Design review of an antibody Fv against DivIVA

The starting design was an antibody Fv modelled on a largely helical face of the cell division protein DivIVA from Bacillales. All structures and binding effects here are model predictions, and experiments might show something different.

Target sequence: MENKIFTLSEANELLPQLKADLTRLQNLTKQFEKQYMDYQKEKTDFEQAFVAEQGSMDPFFEQESQLEFMKMEADLLIENFARKGVQLKMINPGLIDFPAVLDGEDILICWKEGEERVSHYHGWNDGFAGRKEFPQ

Starting design: VH: EVKLLESGGGLVQPGGSQKLSCAASGFINQALWMSWVRQAPGKGLEWIGEISIAINFKNYTPSLKDKFIISRDNAKNTLYLQMSKVRSEDTALYYCARSKRGRLLYWGQGTTLTVSS VL: DIVMTQAAFSNPVTLGTSASISCRSSKSLERRRGLTYLYWYLQKPGQSPQLLIYQGSNLASGVPDRFSSSGSGTDFTLRISRVEAEDVGVYYCAQSDLFLYTFGGGTKLEIK

Structure prediction before any mutation:
């Protein structure tokens, strides 16, 4: 998978699934960030207002378990992009690169969230700022 | 295939500031967690903190939270550790490490920070 | 915070015999689905740390099966059967809280 070389057509064929995966990932990480912030505040308030007694159950076990699960789920979703041979460069806004070859040179086909389809590319060292559009 | 290279160490005066870098190659992706770990001469490993290279989330050892700032530049595949008000106790070898599900799998060679009096 | 406690030195061992390194945590490391978030690292002289054991007793990729970890709750033991010269170094136990990663002080393995 890490060796996959894409054509523009293959990148566009994969894009609907990548958009769905990206949306799931964005929602999950937003939920994780919110729940972690709430957890931090609740734990801080608890520790300031209450001296923990010996033998007490961990009052945050379920919250911590859920956050741990969400972190693992996010990591697996992210790994799935690499498994498909694509490079997830940014989650928000989404930025996805596809390894490709143009005129015998290694390039990256590039999609940015908000673009209806994959239509741009750049050299491996050019980054997003140096990207060019494929002829339609 | 995965390589991590720390840099930016050297000699710093007490009270000063320093910024360490960790250049990543081989897996270059915004998807995974990165950690900074330090080791004072003759001492054990001390975890400083972590950052997700994919989402805006960082976490630190509580006692070190006010001393260090972890940041990243995904375009350069580079992780940073900014430190301020350094003391002699901050003299150490500083590693970056890539985390996968709690496992610190890939470690750089480290860069040495020396805080001289 | 979770404190991980190790003795600074193991008893020196003869090559080819077994060694044991103990680790104790200040709180149980048992987590969801019975997983134990305990890790072991080896730092050989002059080298960066390398992962040996993850999530209780799982061997990391490329680690020989003469390494094993046992224990539960708060008490854990790394065992090395048939100790080799390349096993010399400092062994760290660690725990991974969701929000905090904590190392023990390290235990130096010495060969007689």
């Amino acid at each position: 998978m890490e060796n996959k070389i894409f054509t523009l057509s293959e990148a566009n064929e994969l894009l609907p699934q990548l958009k769905a995966d990206l949306t799931r990932l964005q929602n999950l990480t937003k939920q994780f960030e919110k729940q972690y912030m709430d957890y931090q505040k609740e734990k801080t308030d608890f520790e300031q207002a209450f001296v923990a007694e010996q033998g007490s159950m961990d009052p945050f076990f379920e919250q911590e378990s859920q956050l741990e699960f969400m972190k693992m789920e996010a990591d697996l979703l992210i790994e799935n992009f690499a498994r498909k041979g694509v490079q997830l460069k940014m989650i928000n806004p989404g930025l996805i690169d596809f390894p490709a070859v143009l005129d015998g040179e290694d390039i990256l086909i590039c999609w940015k969230e908000g673009e209806e389809r994959v239509s741009h590319y750049h050299g491996w060292n050019d980054g997003f700022a140096g990207r060019k559009e494929f002829p339609q | 295939e995965v390589k991590l290279l720390e840099s930016g160490g050297g000699l710093v005066q007490p009270g000063g500031s320093q910024k360490l870098s960790c250049a990543a190659s081989g897996f270059i992706n915004q998807a995974l967690w990165m950690s900074w770990v330090r080791q004072a001469p003759g001492k054990g490993l001390e975890w400083i903190g972590e950052i997700s290279i994919a989402i805006n989330f960082k976490n630190y050892t509580p006692s070190l939270k006010d001393k260090f700032i972890i940041s990243r530049d995904n375009a350069k595949n580079t992780l940073y550790l900014q430190m301020s008000k350094v003391r002699s106790e901050d003299t150490a070898l500083y590693y970056c490490a890539r985390s996968k599900r709690g496992r610190l799998l890939y470690w750089g060679q480290g860069t040495t920070l020396t805080v001289s009096s | 915070d979770i404190v991980m406690t190790q003795a600074a030195f193991s008893n020196p061992v003869t090559l080819g015999t077994s060694a044991s390194i103990s680790c104790r945590s200040s709180k149980s490391l048992e987590r969801r689905r019975g997983l134990t978030y305990l890790y072991w690292y080896l730092q050989k002289p002059g080298q960066s740390p390398q992962l040996l054991i993850y999530q209780g007793s799982n061997l990391a990729s490329g680690v020989p099966d003469r390494f094993s970890s046992s224990g539960s709750g708060t008490d854990f033991t790394l065992r090395i059967s048939r100790v080799e010269a390349e096993d010399v170094g400092v062994y760290y136990c660690a725990q991974s809280d969701l929000f905090l990663y904590t190392f023990g002080g390290g235990t130096k393995l010495e060969i007689k």

Numbering runs sequentially along each chain, not by an antibody scheme, and residues without a heavy-chain or light-chain label belong to the target.

Heavy-chain CDR-H2 lay across a hydrophobic patch, with its Ala54 on Ile91, its Ile55 on Thr29 and Phe32, and its Phe57 on Phe32 and Tyr36. Heavy-chain Trp33 rested on Lys71 and hydrogen-bonded to Asp75. Salt bridges joined heavy-chain Glu50 to Lys71, heavy-chain Lys100 and Arg101 to Glu79, and light-chain Arg31 to Glu68. Light-chain Leu98 and Phe99, in CDR-L3, covered the surface around Leu67.

Mutant 1. Introducing heavy-chain W33R left predicted binding steady, and the starting design remained the incumbent. In this CDR-H1 position, arginine replaced the hydrogen bond to Asp75 with a salt bridge but brought positive charge close to Lys71. The pose shifted, and contacts with Ile91 and Thr29 were lost as others formed. The gains and losses probably cancelled.

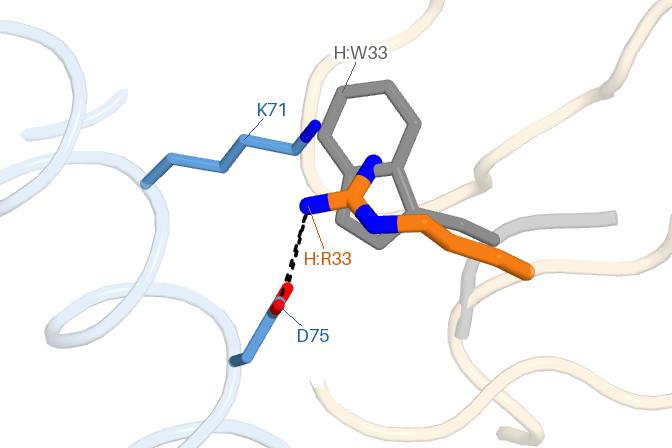
Heavy-chain W33R beside Lys71 and Asp75, with the old side chain gray, the new one orange and target residues blue. In every panel, a dashed line is a polar contact in that particular model; the description keeps to bonds found in a majority of the models.

Mutant 2. Predicted engagement by heavy-chain A31E+A54L with light-chain D97L intensified, and this became the incumbent. Heavy-chain Leu54 reached Ile78, Leu88, Lys89 and Ile91, where alanine had met only Ile91. Heavy-chain Glu31 made no lasting contact, while light-chain Leu97 grazed Glu68 and removed a negative charge near acidic surface. The pose also moved, letting light-chain Lys27 pair with Asp58 and Glu64. Fuller hydrophobic packing was a plausible contributor, though no change was tested alone.

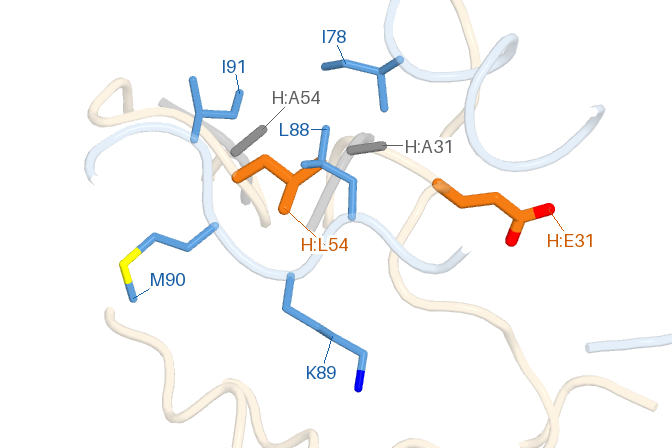
Heavy-chain A54L and A31E, with Ile78, Leu88, Lys89 and Ile91.

Mutant 3. In silico, heavy-chain I55A with light-chain L98I did not alter affinity, and the changes were set aside. Heavy-chain Ala55 no longer reached Thr29. Light-chain Ile98 sat against Tyr39 and Glu64 as leucine had, and kept the backbone hydrogen bond to Glu68. The isoleucine's contact with Thr29 had apparently been worth little.

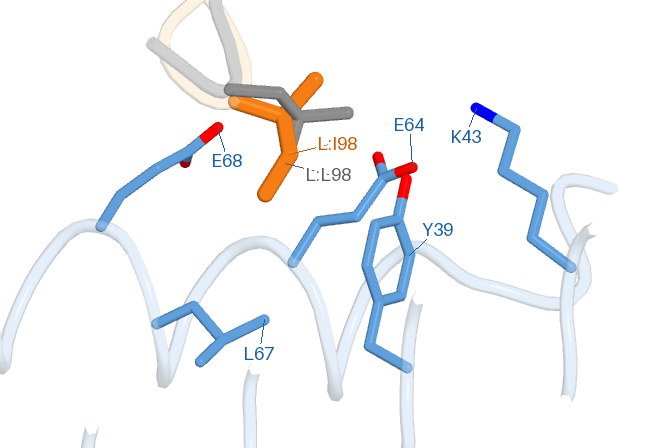
Light-chain L98I among Tyr39, Glu64, Leu67 and Glu68.

Mutant 4. Computationally, the binder carrying light-chain R33Y bound comparably to the incumbent, which stayed. Both side chains lay against Phe69 from CDR-L1. Either a flat guanidinium group or an aromatic ring can cover a phenylalanine, so the positive charge seemed unnecessary here.

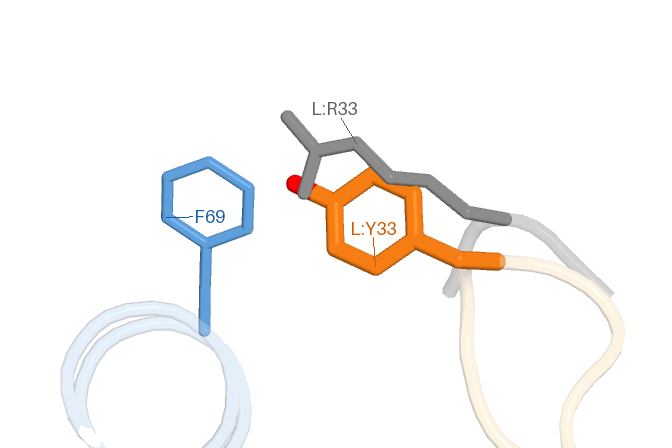
Light-chain R33Y beside Phe69.

Mutant 5. With heavy-chain K100L+R101H, modelled binding held level, and neither change was kept. In CDR-H3, heavy-chain Leu100 gave up the lysine's contact with Glu79. Heavy-chain His101 stayed against Asp75 and offered Glu79 a hydrogen bond in place of a salt bridge. A neutral hydrogen-bonding partner appeared sufficient for this carboxylate.

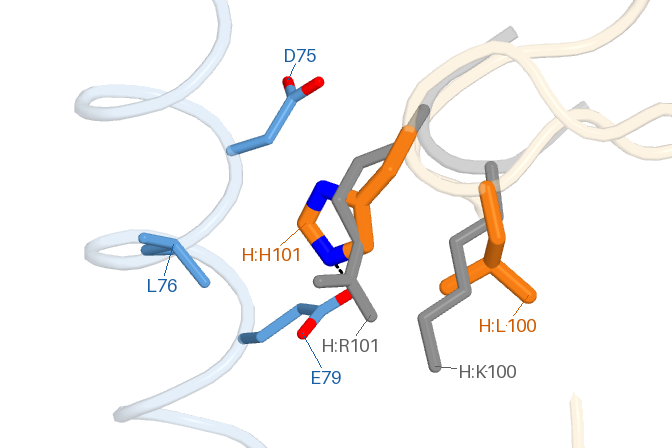
Heavy-chain R101H and K100L near Asp75, Leu76 and Glu79.

Mutant 6. Computed engagement by the heavy-chain L32P variant strengthened, making it the new incumbent. Leucine had rested on Asp75 and Ile78, whereas proline only brushed Ile78, so direct packing did not explain the gain. Nearby, heavy-chain Asn29 acquired a hydrogen bond to the Leu88 backbone. Proline restricts backbone motion and may have held CDR-H1 in a shape suited to that target strand.

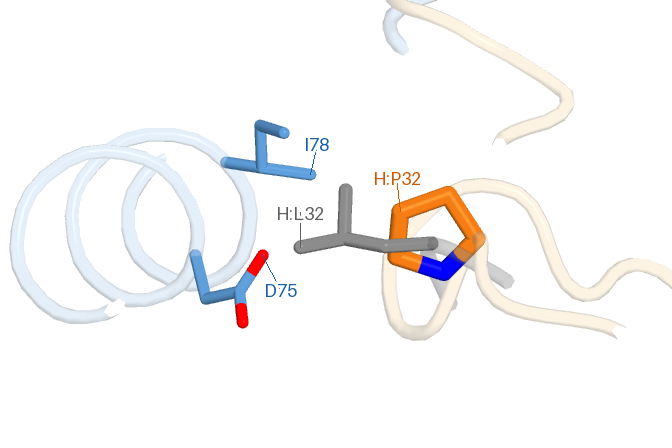
Heavy-chain L32P beside Asp75 and Ile78.

Mutant 7. Heavy-chain N29D+Q30L+E50K was predicted to lower affinity sharply and was dropped. Heavy-chain Asp29 lost the bond to the Leu88 backbone, while heavy-chain Leu30 met Ala82 just as glutamine had. Heavy-chain Lys50 placed a positive charge next to Lys71, where the glutamate had made light contact. Repulsion and the lost hydrogen bond were both plausible causes, and this mutant could not separate them.

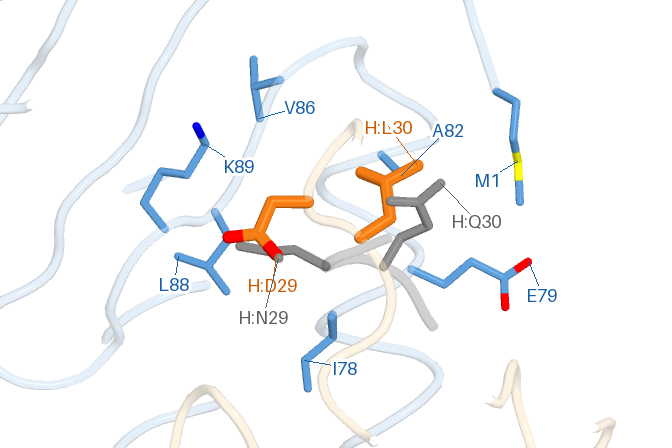
Heavy-chain Q30L and N29D near Ile78, Ala82, Leu88 and Lys89.

Mutant 8. In the model, the binder carrying heavy-chain I55W with light-chain L98G compared favorably with the incumbent and replaced it. Isoleucine had reached only Thr29, but the broad indole spread over Thr29, Phe32, Glu33 and Ile91. Light-chain Gly98 surrendered packing against Tyr39, Glu64 and Leu67 yet retained the backbone bond to Glu68. The added aromatic coverage was the likelier source of the gain, although the changes came together.

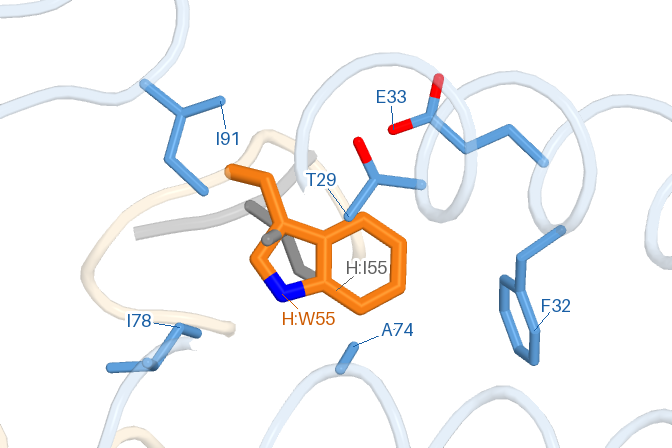
Heavy-chain I55W against Thr29, Phe32, Glu33 and Ile91.

Mutant 9. Introducing heavy-chain W55Y with light-chain G98N gave much the same predicted binding, so the incumbent stood. Tyrosine still covered Thr29, Phe32 and Glu33, though not Ile91, and asparagine preserved the backbone bond to Glu68. A smaller aromatic ring seemed adequate. The heavy-chain Asn29 bond to Leu88 and the light-chain Arg31 bridge to Glu64 also lapsed, suggesting that neither was essential.

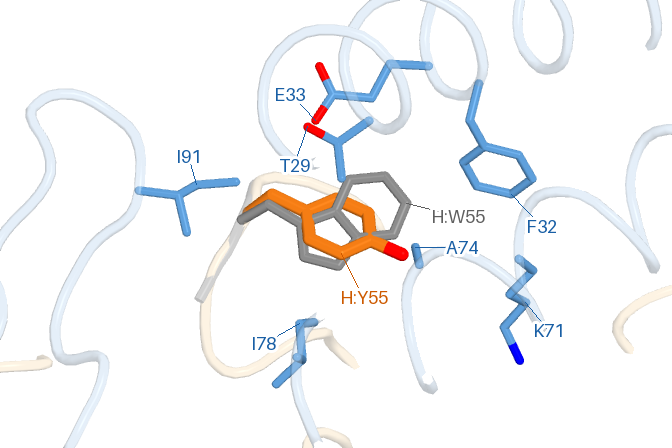
Heavy-chain W55Y with Thr29, Phe32, Glu33 and Ile91.

Mutant 10. Predicted engagement by heavy-chain F57E with light-chain R31K+G98A waned, and the mutant was discarded. Light-chain Lys31 kept the salt bridges to Glu64 and Glu68 and added a hydrogen bond to Ser65, while light-chain Ala98 kept its backbone bond. Heavy-chain Glu57 lost the phenylalanine's contact with Tyr36 and put a carboxylate beside Phe32 and Glu33. An acid on a hydrophobic patch, next to another acid, was the most likely liability.

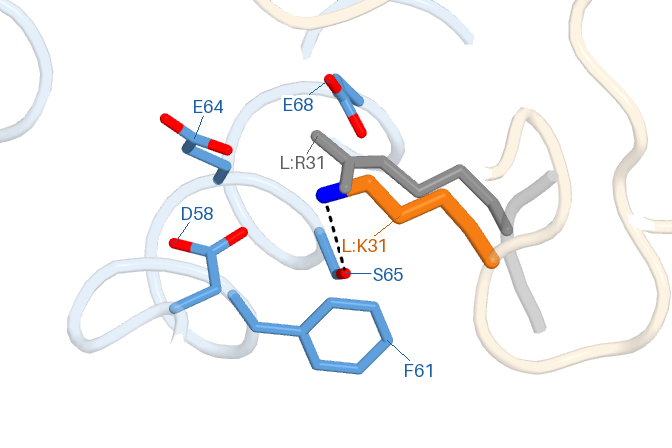
Light-chain R31K with Phe61, Glu64, Ser65 and Glu68.

Mutant 11. In silico, heavy-chain N56T with light-chain K27A+R32E left affinity about where it was, and nothing was carried forward. The light-chain changes removed salt bridges to Asp58 and Glu62, respectively, and loosened contact with Phe61. Heavy-chain Thr56 hydrogen-bonded to Glu33, which asparagine had merely grazed. Either that bond compensated, or these CDR-L1 charge pairs had contributed little.

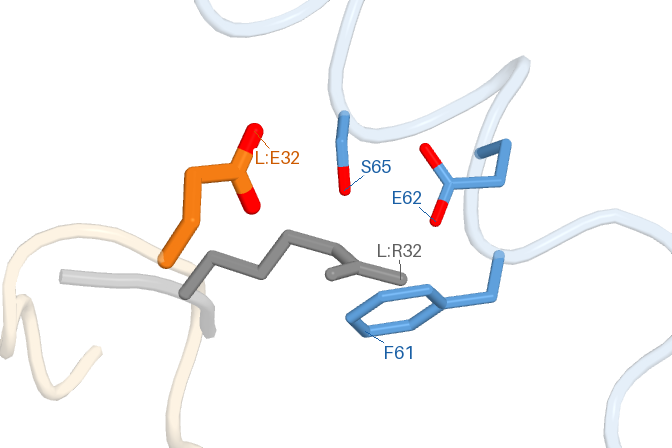
Light-chain R32E near Phe61, Glu62 and Ser65.

Mutant 12. Computationally, the binder carrying heavy-chain F27L+R101K with light-chain R31H+R32Y bound far less well than the incumbent and was rejected. Heavy-chain Leu27 lost the contact with Lys89, while heavy-chain Lys101 kept the bridge to Glu79. Light-chain Tyr32 touched Glu62 without the former charge pairing. Light-chain His31 moved toward Ser65 and Phe69, abandoning both Glu64 and Glu68. That loss was the leading suspect, since the Lys89 contact and Glu62 bridge had already disappeared in mutant 11 without evident cost.

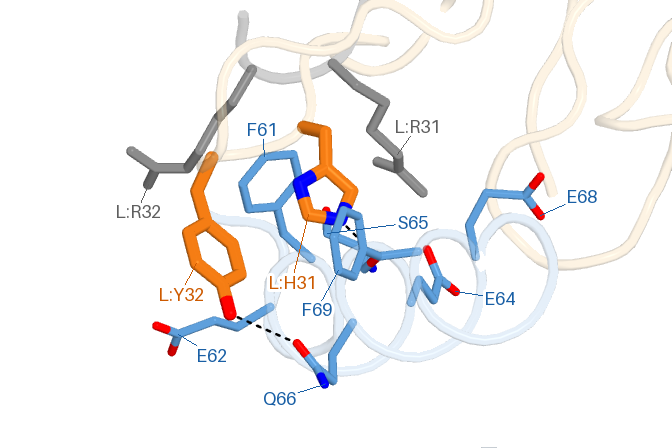
Light-chain R31H and R32Y among Phe61, Glu62, Glu64, Ser65, Glu68 and Phe69.

Mutant 13. With heavy-chain L54K+W55I and light-chain F99K, predicted binding became much looser, and the incumbent stayed. The model could not place this binder reliably, so no new contacts could be read. Light-chain Phe99 had been nestled among Phe32, Tyr36, Leu67, Glu68 and Lys71, and heavy-chain Leu54 against Ile78, Leu88 and Ile91. Putting lysines into both largely hydrophobic sites, while giving up the heavy-chain Trp55 ring, probably undermined the pose.

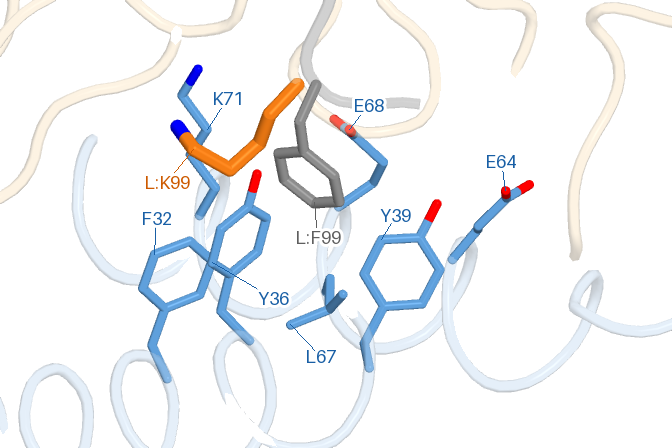
Light-chain F99K with Phe32, Tyr36, Leu67, Glu68 and Lys71.

Mutant 14. Modelled engagement by the light-chain R32S variant persisted unchanged, and the incumbent was retained. Serine lost the salt bridge to Glu62 and kept only a glancing contact with Phe61. As a single change, it indicated that this bridge was dispensable, perhaps because an exposed ion pair gains little over interacting with water.

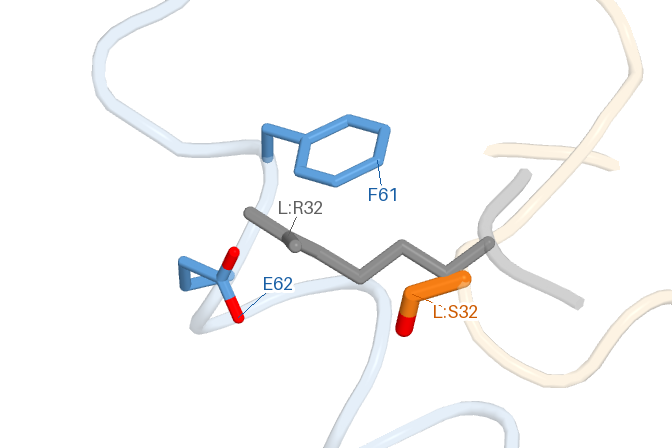
Light-chain R32S beside Phe61 and Glu62.

Mutant 15. Heavy-chain F57Y+K100E with light-chain F99M was not predicted to alter affinity and was not adopted. Heavy-chain Tyr57 preserved packing on Phe32 and Tyr36. Light-chain Met99 held Tyr36, Leu67 and Glu68 but fell short of Phe32 and Lys71, so a flexible hydrophobic side chain seemed to serve. Heavy-chain Glu100 exchanged a salt bridge for like-charge proximity to Glu79 with no net penalty, suggesting that this position mattered little.

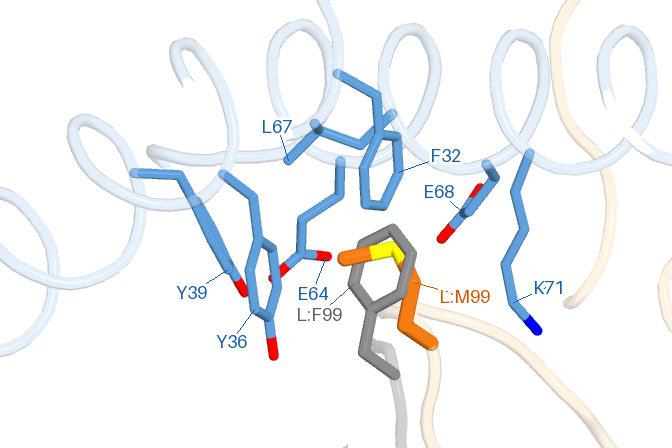
Light-chain F99M among Phe32, Tyr36, Leu67, Glu68 and Lys71.

Mutant 16. In the model, the binder carrying heavy-chain F57M+R101Y with light-chain L97F compared unfavorably with the incumbent and was dropped. Heavy-chain Met57 still met Phe32 and Tyr36. Heavy-chain Tyr101 lay on Asp75 and Leu76 and traded the Glu79 salt bridge for a hydrogen bond. Light-chain Phe97 reached Phe61 and Glu64, while light-chain Arg31 lost its bridge to Glu64. Similar losses had been tolerated in mutants 5 and 9, so the contacts did not clearly explain the decline.

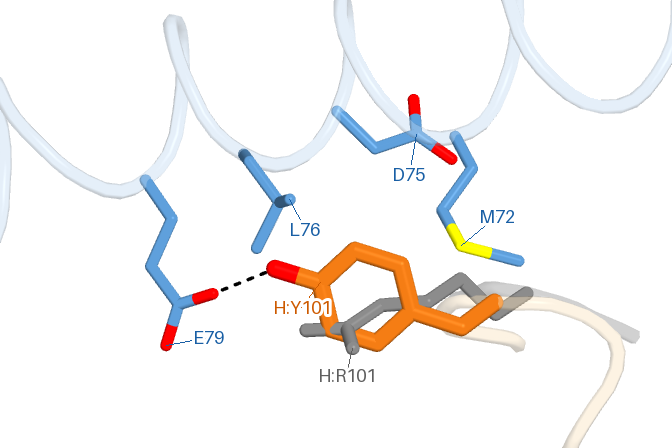
Heavy-chain R101Y near Asp75, Leu76 and Glu79.

Mutant 17. Introducing heavy-chain Q30S+L54S with light-chain K27Q+R32S gave tighter predicted binding, and this became the incumbent. Heavy-chain Ser54 gave up Ile78 and Lys89 but stayed against Leu88 and Ile91, hydrogen-bonding to the Leu88 backbone and pairing main chain to main chain with Ile91. Heavy-chain Trp55 gained a hydrogen bond to Glu33, while heavy-chain Ser30 made only light contacts. The light-chain changes shed the bridges to Asp58 and Glu62. The small serine may have let CDR-H2 settle against the target's backbone, though it was not tested alone.

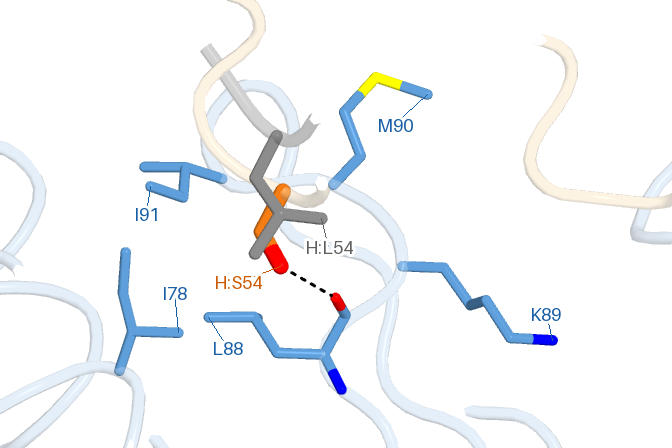
Heavy-chain L54S with Ile78, Leu88, Lys89 and Ile91.

Mutant 17 was the best design overall, with a confidently modelled interface and far better predicted binding than the start. It carried heavy-chain Q30S+A31E+L32P+A54S+I55W and light-chain K27Q+R32S+D97L+L98G.

Final design: VH: EVKLLESGGGLVQPGGSQKLSCAASGFINSEPWMSWVRQAPGKGLEWIGEISISWNFKNYTPSLKDKFIISRDNAKNTLYLQMSKVRSEDTALYYCARSKRGRLLYWGQGTTLTVSS VL: DIVMTQAAFSNPVTLGTSASISCRSSQSLERSRGLTYLYWYLQKPGQSPQLLIYQGSNLASGVPDRFSSSGSGTDFTLRISRVEAEDVGVYYCAQSLGFLYTFGGGTKLEIK

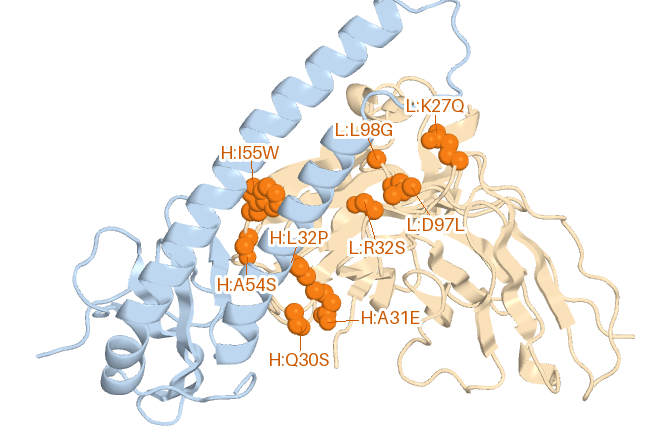
The final complex, with the target pale blue, the binder pale orange and side chains that differ from the start as orange spheres.

The predictions favored hydrophobic cover for the surface around Thr29, Phe32, Tyr36 and Leu67: tryptophan or tyrosine at heavy-chain 55, phenylalanine or tyrosine at heavy-chain 57, and phenylalanine or methionine at light-chain 99. Around Leu88 and Ile91, heavy-chain 54 could pack as leucine or hydrogen-bond to the backbone as serine, the latter appearing in the best design. Proline at heavy-chain 32 was the only change shown to help on its own.

The favored polar contacts were arginine, or possibly lysine, at light-chain 31 facing Glu64 and Glu68, glutamate at heavy-chain 50 facing Lys71, a hydrogen-bond donor at heavy-chain 33 for Asp75, and arginine or histidine at heavy-chain 101 for Glu79. Light-chain 98 appeared to need only its backbone, and the salt bridges from light-chain 27 and 32 and heavy-chain 100 were expendable.

On the evidence of combined changes, the predictions argued against lysine opposite Lys71, an acid at heavy-chain 57 beside Glu33, loss of the positive charge at light-chain 31, and lysines in the hydrophobic sites of heavy-chain 54 and light-chain 99.